# Substitutions in a nanobody designed against ribosomal protein bL21

The target, large ribosomal subunit protein bL21: MYAVIATGGKQYKVQEGDAIYVEKIAAEVDSTIELNEVLAVSKEDGLVLGKPVVEGAKVVAKVEAQGKSKKIIVFKYKRKKDYRRKRGHRQAYTKLVIEKIQA

The starting nanobody (VHH): EVQLVESGGGLVQAGGSLRLFCAASGFTVSDWNMAWLRQAPGKRREWVAMINREIIIAYADSVKDRFTISRDNAKNTVSLQMNSLKPEDTAIYFCAASKINDEDLDSKGYHWGQGTQVTVSS

Modelled complex:
Amino acid sequence: MYAVIATGGKQYKVQEGDAIYVEKIAAEVDSTIELNEVLAVSKEDGLVLGKPVVEGAKVVAKVEAQGKSKKIIVFKYKRKKDYRRKRGHRQAYTKLVIEKIQA
Amino acid sequence: EVQLVESGGGLVQAGGSLRLFCAASGFTVSDWNMAWLRQAPGKRREWVAMINREIIIAYADSVKDRFTISRDNAKNTVSLQMNSLKPEDTAIYFCAASKINDEDLDSKGYHWGQGTQVTVSS
């Protein structure tokens, strides 16, 4: 069984036990998260598609970490420069571990 | 201009239920991070529950499966349904709101209500 969820303007195909990195969610580490924007759920007996969301479906996850990723510096059109001390802008992320898909 | 007014607190026996409300003015609750926090006597404030503009809901472990946060956009309110209450849930409960996507409660940009007392007797 898997679900397709939307958060932070991106979509994620997830199964129970998966770890995913999403746009920062303001919640403490070890918090339990309910993701209610479920676009589809695949079960043994078929695919349930949302209109646009699957009503009553949610994905329960745990906040594993809050962090920042290293951003790739894209200067192709603006000459490569080392103005930022050889570091890209770091984008805040939240690491989630998927605990349960409730459909 | 931004105001948050909590209500619904009171005295309840252990195992009971209570529903708190937060009436917001000066902004639209669906556009902000809305949270409930609590401060027990002699303790630091602790985070309880949050709902954000993407309708992502988060709970502290101590209250998950017992408390439910919800939002009423038509009334511009956020509520906290508290079930299976324990004496440990006794605290002043605060509604908080922020446009900033930051879980640090000391960060700039958080707005707070005056709080509503919840007392759970054993």
């Amino acid at each position: 069984m898997y679900a397709v969820i939307a958060t932070g303007g991106k979509q994620y195909k997830v199964q129970e036990g998966d770890a995913i990195y999403v746009e920062k969610i303001a919640a403490e580490v070890d918090s339990t998260i309910e993701l209610n924007e479920v676009l589809a759920v695949s079960k043994e007996d078929g695919l349930v598609l949302g209109k646009p969301v699957v009503e009553g479906a949610k994905v329960v996850a745990k906040v594993e970490a809050q962090g920042k990723s290293k951003k790739i510096i894209v200067f192709k059109y603006k000459r490569k420069k080392d103005y930022r001390r050889k570091r890209g802008h770091r984008q805040a992320y939240t690491k989630l571990v998927i605990e349960k898909i409730q459909a | 201009e931004v105001q948050l007014v909590e209500s619904g607190g009171g005295l309840v026996q252990a195992g009971g239920s209570l529903r708190l409300f937060c009436a917001a003015s000066g902004f639209t609750v669906s556009d902000w991070n809305m949270a409930w926090l609590r401060q027990a006597p002699g303790k630091r404030r602790e985070w309880v529950a949050m709902i954000n503009r993407e309708i992502i809901i988060a709970y502290a472990d101590s209250v998950k499966d017992r408390f439910t946060i919800s939002r009423d956009n038509a009334k511009n309110t956020v509520s906290l349904q508290m079930n299976s209450l324990k004496p440990e849930d006794t605290a002043i409960y605060f509604c908080a709101a922020s446009k900033i996507n930051d879980e640090d409660l000391d960060s700039k940009g958080y707005h707070w209500g005056q709080g509503t007392q919840v007392t759970v007797s054993s």

The site on the target combines strand residues (Thr7, Ser31 to Leu35, Lys62, Gln66) with loop residues (Gly8, Gly9, Lys24 to Glu28, Asn36). The nanobody's CDR2 runs alongside the target strand carrying Thr32 and Glu34, while CDR3 meets the loop beginning at Lys24. Numbering is sequential along each chain and follows no antibody scheme.

All structures and binding effects here are computed, and none is measured. Each variant is made from, and compared with, the best design so far, called the current lead.

1. Q: What does E103R, in the nanobody's CDR3, do to the starting design? A: It is predicted to be deleterious. Glu103 forms a salt bridge with target Lys24 and rests against target Ala26, Ala27 and Gln66. Arginine would put a positive charge beside that lysine, so losing the charge pair is a likely cost, although the variant cannot be placed reliably.

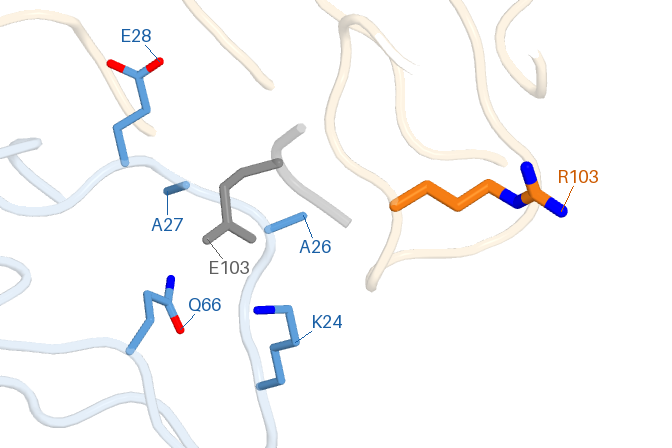
E103R is laid onto the earlier design's pose, with the old side chain gray, the new one orange, and target Lys24, Ala26, Ala27 and Gln66 blue. Only one of the repeated predictions is pictured each time, with dashes for its possible hydrogen bonds; a bond that most other predictions lack is treated as absent in the text.

2. Q: How does proline fare at the same position, in E103P? A: It comes out far behind in the prediction. Proline has no charge to offer target Lys24, and its ring restricts the backbone of CDR3. Either could matter, but there is no dependable model of the complex to tell them apart.

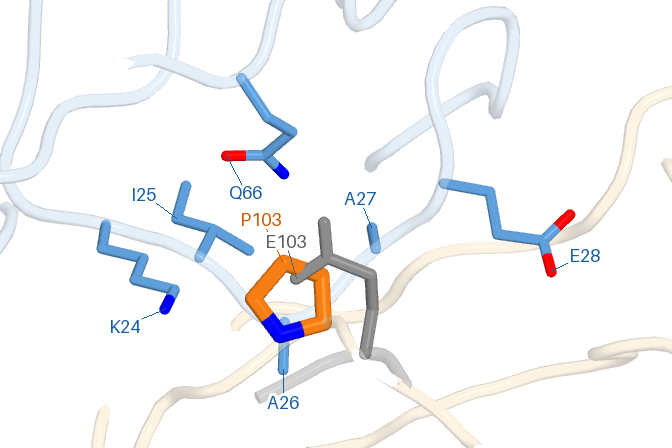
E103P is shown with target Lys24 to Glu28 and Gln66.

3. Q: What follows from A58N in CDR2? A: Predicted affinity is much lower. Ala58 only grazes target Ala27, Thr32 and Ile33, but light contact need not mean spare room. The placement of Asn58 is uncertain; plausibly its larger, polar side chain does not fit where a methyl group does.

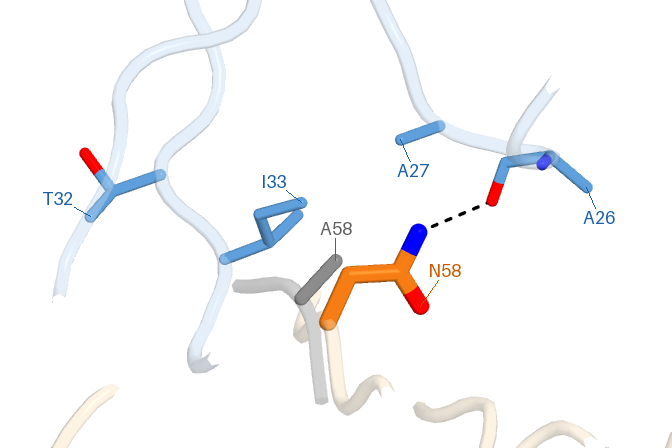
A58N appears beside target Ala26, Ala27, Thr32 and Ile33.

4. Q: Suppose CDR3 takes an aromatic ring through N101F. What happens? A: The substitution is computed to be strongly unfavorable. Asn101 hydrogen-bonds to the target backbone at Lys24 and Ala26. A phenylalanine side chain cannot make those bonds and needs more space, which may be why no clear binding arrangement emerges.

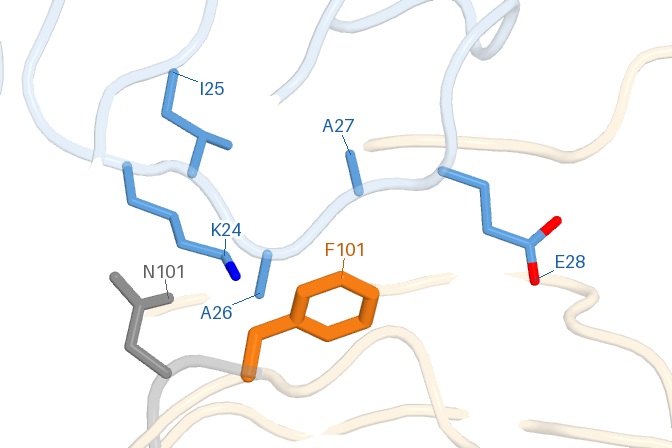
N101F is drawn with the target loop from Lys24 to Glu28.

5. Q: What is the effect of exchanging acid for amide with E103Q? A: The predicted effect is strongly negative. Glutamine keeps the shape of Glu103 but cannot form its salt bridge with target Lys24, and the complex is no longer well defined. This suggests that the negative charge matters, though it leaves unexplained why arginine costs less than glutamine.

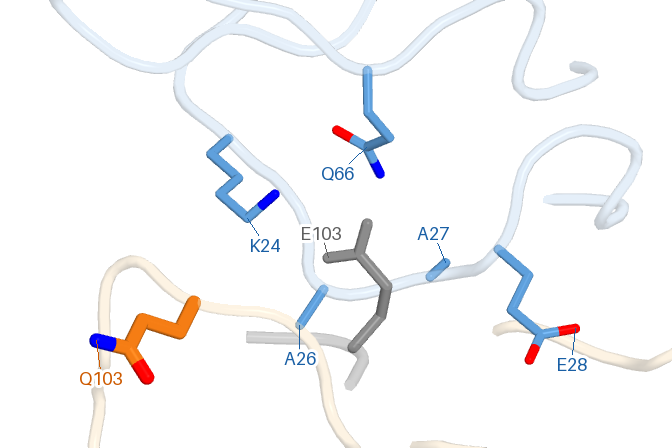
E103Q is overlaid on the earlier design's pose, near target Lys24, Ala26, Ala27 and Gln66.

6. Q: How does A58D compare with the current lead? A: It comes out far behind in the prediction, with no trustworthy placement. Aspartate would bring extra bulk and a charge to the spot where Ala58 skims target Ala27, Thr32 and Ile33. Since neutral asparagine also does badly, size or polarity is a likelier shared cause than charge.

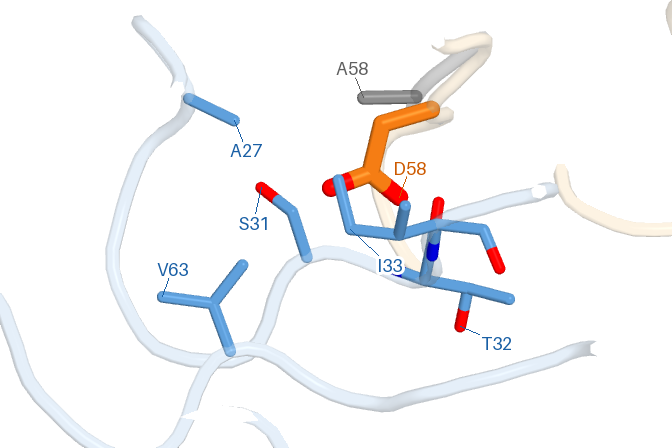
A58D is laid onto the earlier design's pose among target Ala27, Ser31, Thr32, Ile33 and Val63.

7. Q: What does the charge reversal E54K do in CDR2? A: It is predicted to be highly deleterious. Glu54 lies against target Thr7 and hydrogen-bonds both to it and to the backbone of target Gly8. Lysine's side chain donates hydrogen bonds where glutamate's accepts them, so it probably cannot keep this arrangement. Its own contacts remain unresolved.

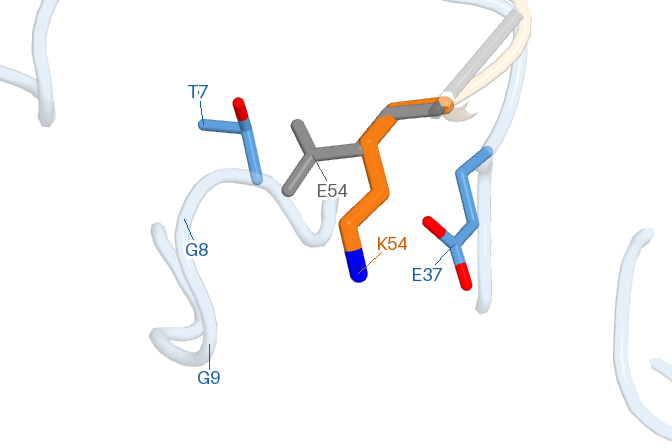
E54K is shown near target Thr7, Gly8, Gly9 and Glu37.

8. Q: What comes of swapping one isomer for another with I57L in CDR2? A: Predicted affinity is higher, and this variant becomes the current lead. Like isoleucine, Leu57 makes a backbone-to-backbone hydrogen bond with target Glu34 and leans against that residue. Moving the side chain's branch point may ease the fit, but the unchanged contacts do not explain the gain.

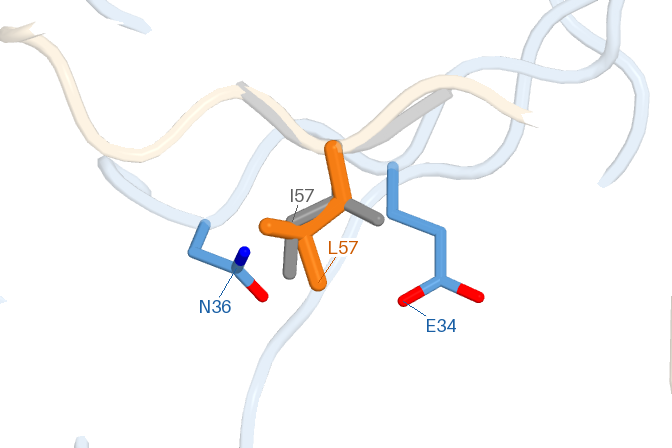
I57L appears with target Glu34 and Asn36.

9. Q: With Leu57 in place, how does Y59L in CDR2 fare? A: It is computed to be strongly unfavorable. In the current lead, Tyr59 pairs its backbone with target Thr32 and rests on target Glu34. Leucine could in principle keep the backbone bond, yet the variant finds no reliable position. A branched side chain may suit this surface less well than a flat ring.

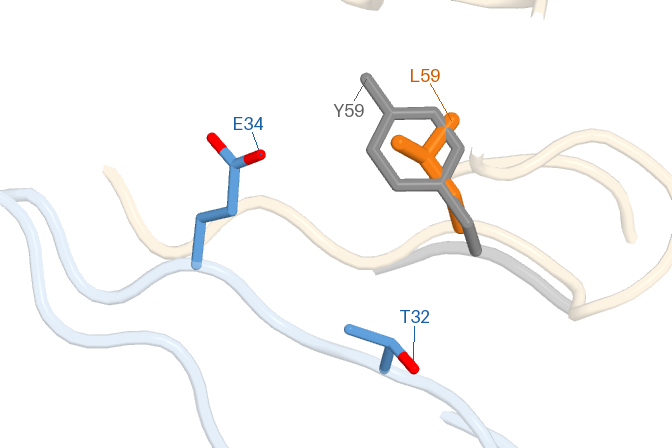
Y59L is drawn beside target Thr32 and Glu34.

10. Q: What happens when I55N puts a polar side chain into CDR2? A: It is predicted to be beneficial, and Asn55 joins Leu57 in the current lead. Residue 55 hydrogen-bonds through its backbone to target Asn36 both before and after, so the contacts offer no explanation. Asparagine may better suit the loop's shape or its exposure to water.

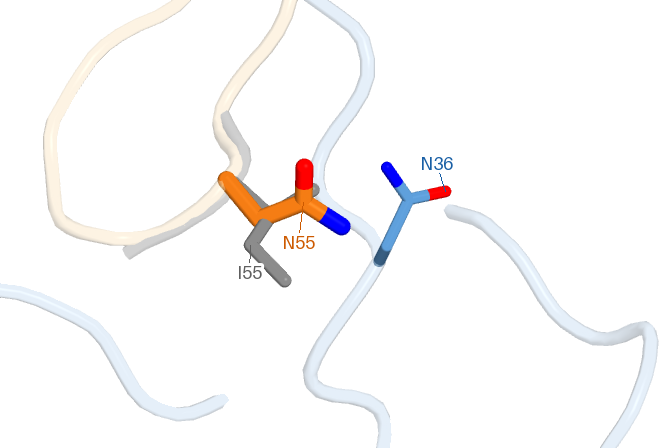
I55N is shown next to target Asn36.

11. Q: What is the result of trimming a ring away with Y59A? A: Predicted affinity is lower. Ala59 keeps the backbone hydrogen bond with target Thr32 but loses tyrosine's contact with target Glu34, suggesting that the ring adds something beyond strand pairing. The penalty is milder than leucine's on the previous lead, so it does not simply track lost bulk.

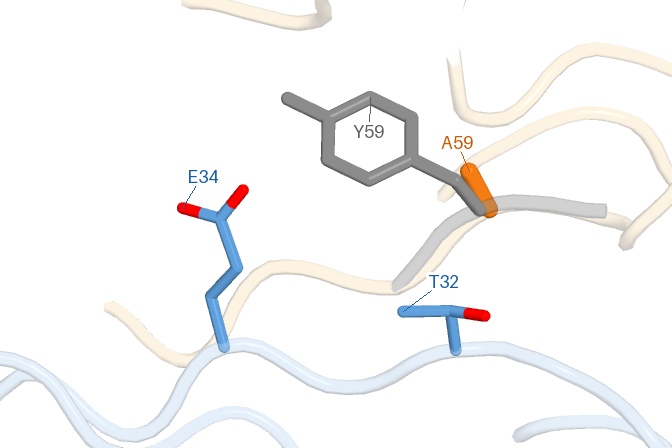
Y59A appears alongside target Thr32 and Glu34.

12. Q: How does Y110W in CDR3 compare? A: It comes out ahead in the prediction and is carried forward with Asn55 and Leu57. Tyr110 has no consistent contact with the target, whereas Trp110 just reaches target Ala26. Meanwhile, nanobody Asn101 loses its hydrogen bond to the Ala26 backbone. So faint a new contact hardly explains the gain; the larger ring may instead help shape CDR3.

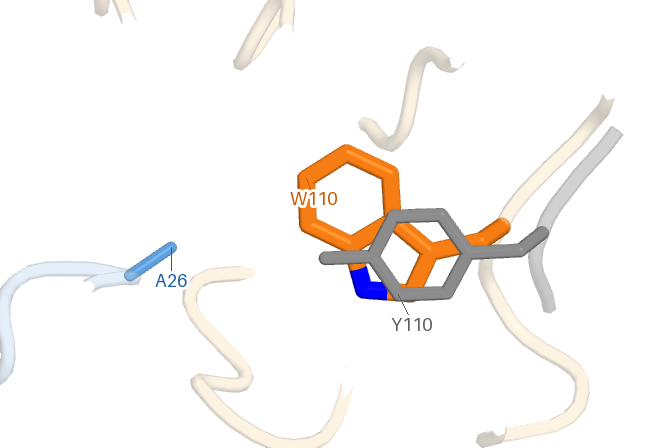
Y110W is drawn with target Ala26.

13. Q: What does another tryptophan in CDR3 do, through N101W? A: The predicted effect is strongly negative. Asn101 now rests against target Lys24 and still hydrogen-bonds to its backbone, while the Trp101 variant has no dependable placement. As with phenylalanine, a bulky ring seems a poor replacement for a small amide close to the target backbone.

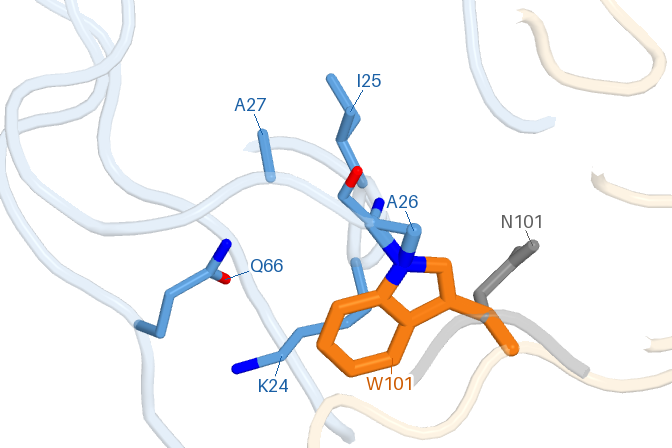
N101W is shown with target Lys24 to Ala27 and Gln66.

14. Q: How does E103P fare in the current lead, with its three substitutions? A: It is predicted to be deleterious, though less so than in the starting design. Pro103 sits against target Lys24, Ala26, Ala27 and Gln66, and nanobody Ile56 gains contact with target Ile33. The salt bridge from Glu103 to Lys24 is gone, however, and close packing apparently does not make up for it.

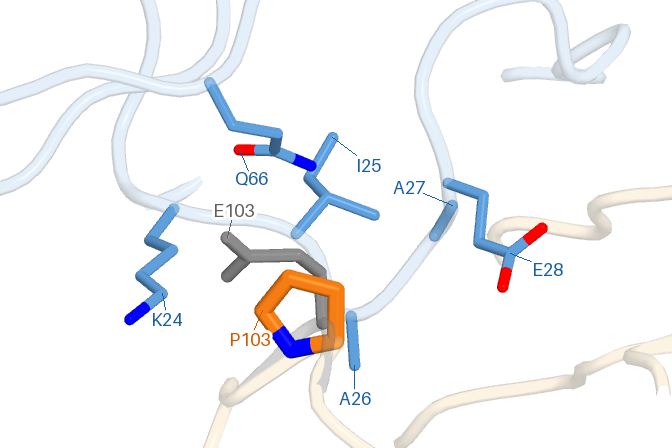
E103P appears beside target Lys24 to Glu28 and Gln66.

15. Q: What follows when A58R brings a long, basic side chain into CDR2? A: Predicted affinity is much lower. Alanine's light contact with target Ala27, Thr32 and Ile33 gives way to an uncertain complex. Neutral, acidic and basic replacements all carry large penalties, consistent with a tight space that excludes larger polar groups.

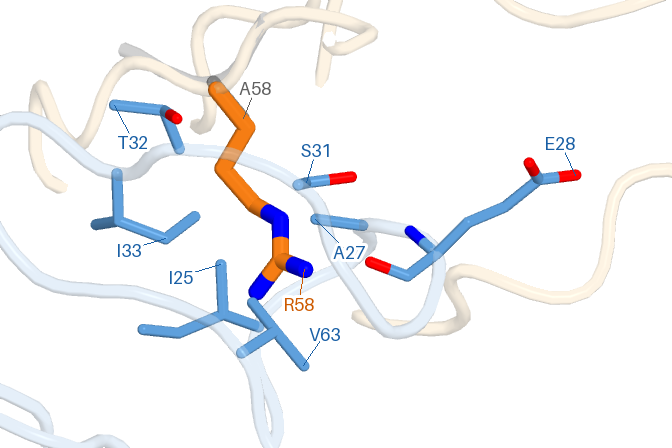
A58R is overlaid on the earlier design's pose, with target residues including Ala27, Thr32, Ile33 and Val63.

16. Q: What is the effect of histidine in CDR2, as E54H? A: It is computed to be strongly unfavorable. His54 touches target Gly8 but loses glutamate's contact with target Thr7 and both hydrogen bonds. Nanobody Tyr59 picks up contact with target Glu34, evidently without compensating. Together with the lysine result, this points to a need for glutamate's reach and hydrogen-bond acceptors.

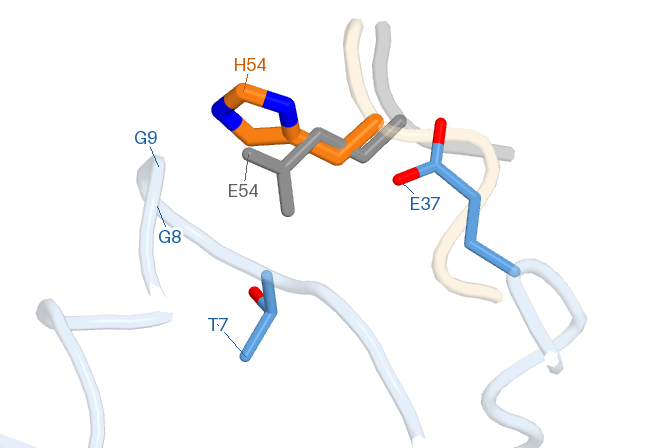
E54H is drawn near target Thr7, Gly8, Gly9 and Glu37.

17. Q: Turning to CDR1, what does N33E do? A: It comes out far behind in the prediction. Nanobody Asn33 and its replacement Glu33 both merely brush target Ala26, and nanobody Asn101 even regains its hydrogen bond to the Ala26 backbone. These contacts do not account for the loss, and they show that an added hydrogen bond need not raise predicted affinity.

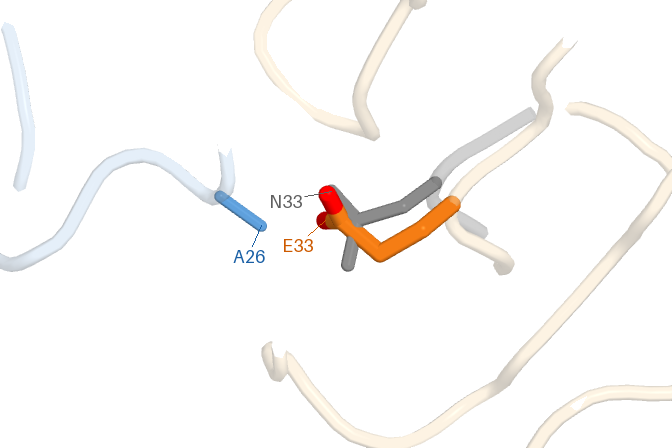
N33E is shown beside target Ala26.

18. Q: And what of an uncharged side chain there, with N33M? A: It is predicted to be highly deleterious. Asn33 makes only glancing contact with target Ala26, and the Met33 variant cannot be positioned with confidence. Both replacements are longer than asparagine, so crowding or a disturbance of the nanobody's own loops is possible.

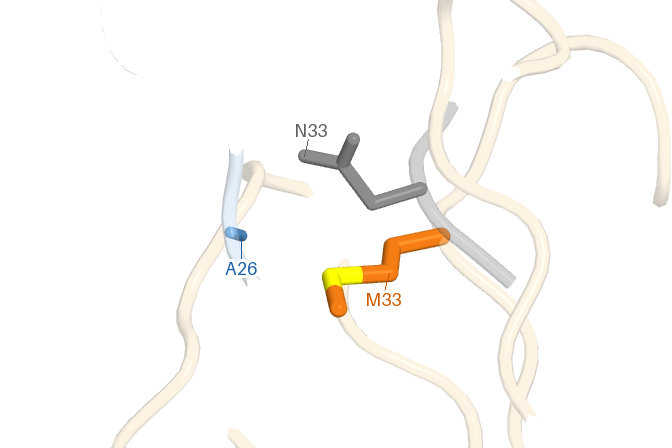
N33M appears with target Ala26.

The best design overall is I55N+I57L+Y110W: EVQLVESGGGLVQAGGSLRLFCAASGFTVSDWNMAWLRQAPGKRREWVAMINRENILAYADSVKDRFTISRDNAKNTVSLQMNSLKPEDTAIYFCAASKINDEDLDSKGWHWGQGTQVTVSS

It comes out far ahead of the starting design in the prediction, and its interface is modelled with confidence.

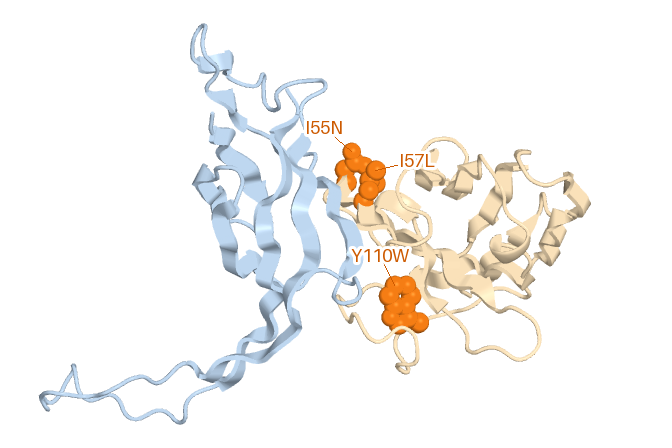
The whole final complex is shown with the target pale blue, the nanobody pale orange, and the side chains that differ from the start as orange spheres.

Against this target, the predictions favor a CDR2 that pairs with the target strand, using the backbones of nanobody residues 55, 57 and 59 to bond with target Asn36, Glu34 and Thr32. Side chains matter even here: asparagine is preferred to isoleucine at 55, leucine to isoleucine at 57, and tyrosine to leucine or alanine at 59. Around this pairing, nanobody Ile56 lies against target Ile25 and Leu35. From the framework, Trp47 covers target Ala27 and Glu28, Asp61 forms a salt bridge with target Lys62, and Lys64 meets target Thr32. No variant tests these four nanobody positions.

On either side, the predictions favor specific polar partners from the nanobody: Glu54 for target Thr7 and Gly8, Asn101 for the backbone of target Lys24, and Glu103 for that lysine's charge. They also favor small Ala58 and Asn33 and a large Trp110, although all three scarcely touch the target. They weigh against removing the acid at 54 or 103, placing an aromatic ring at 101, putting larger polar residues at 58, and lengthening the side chain at 33.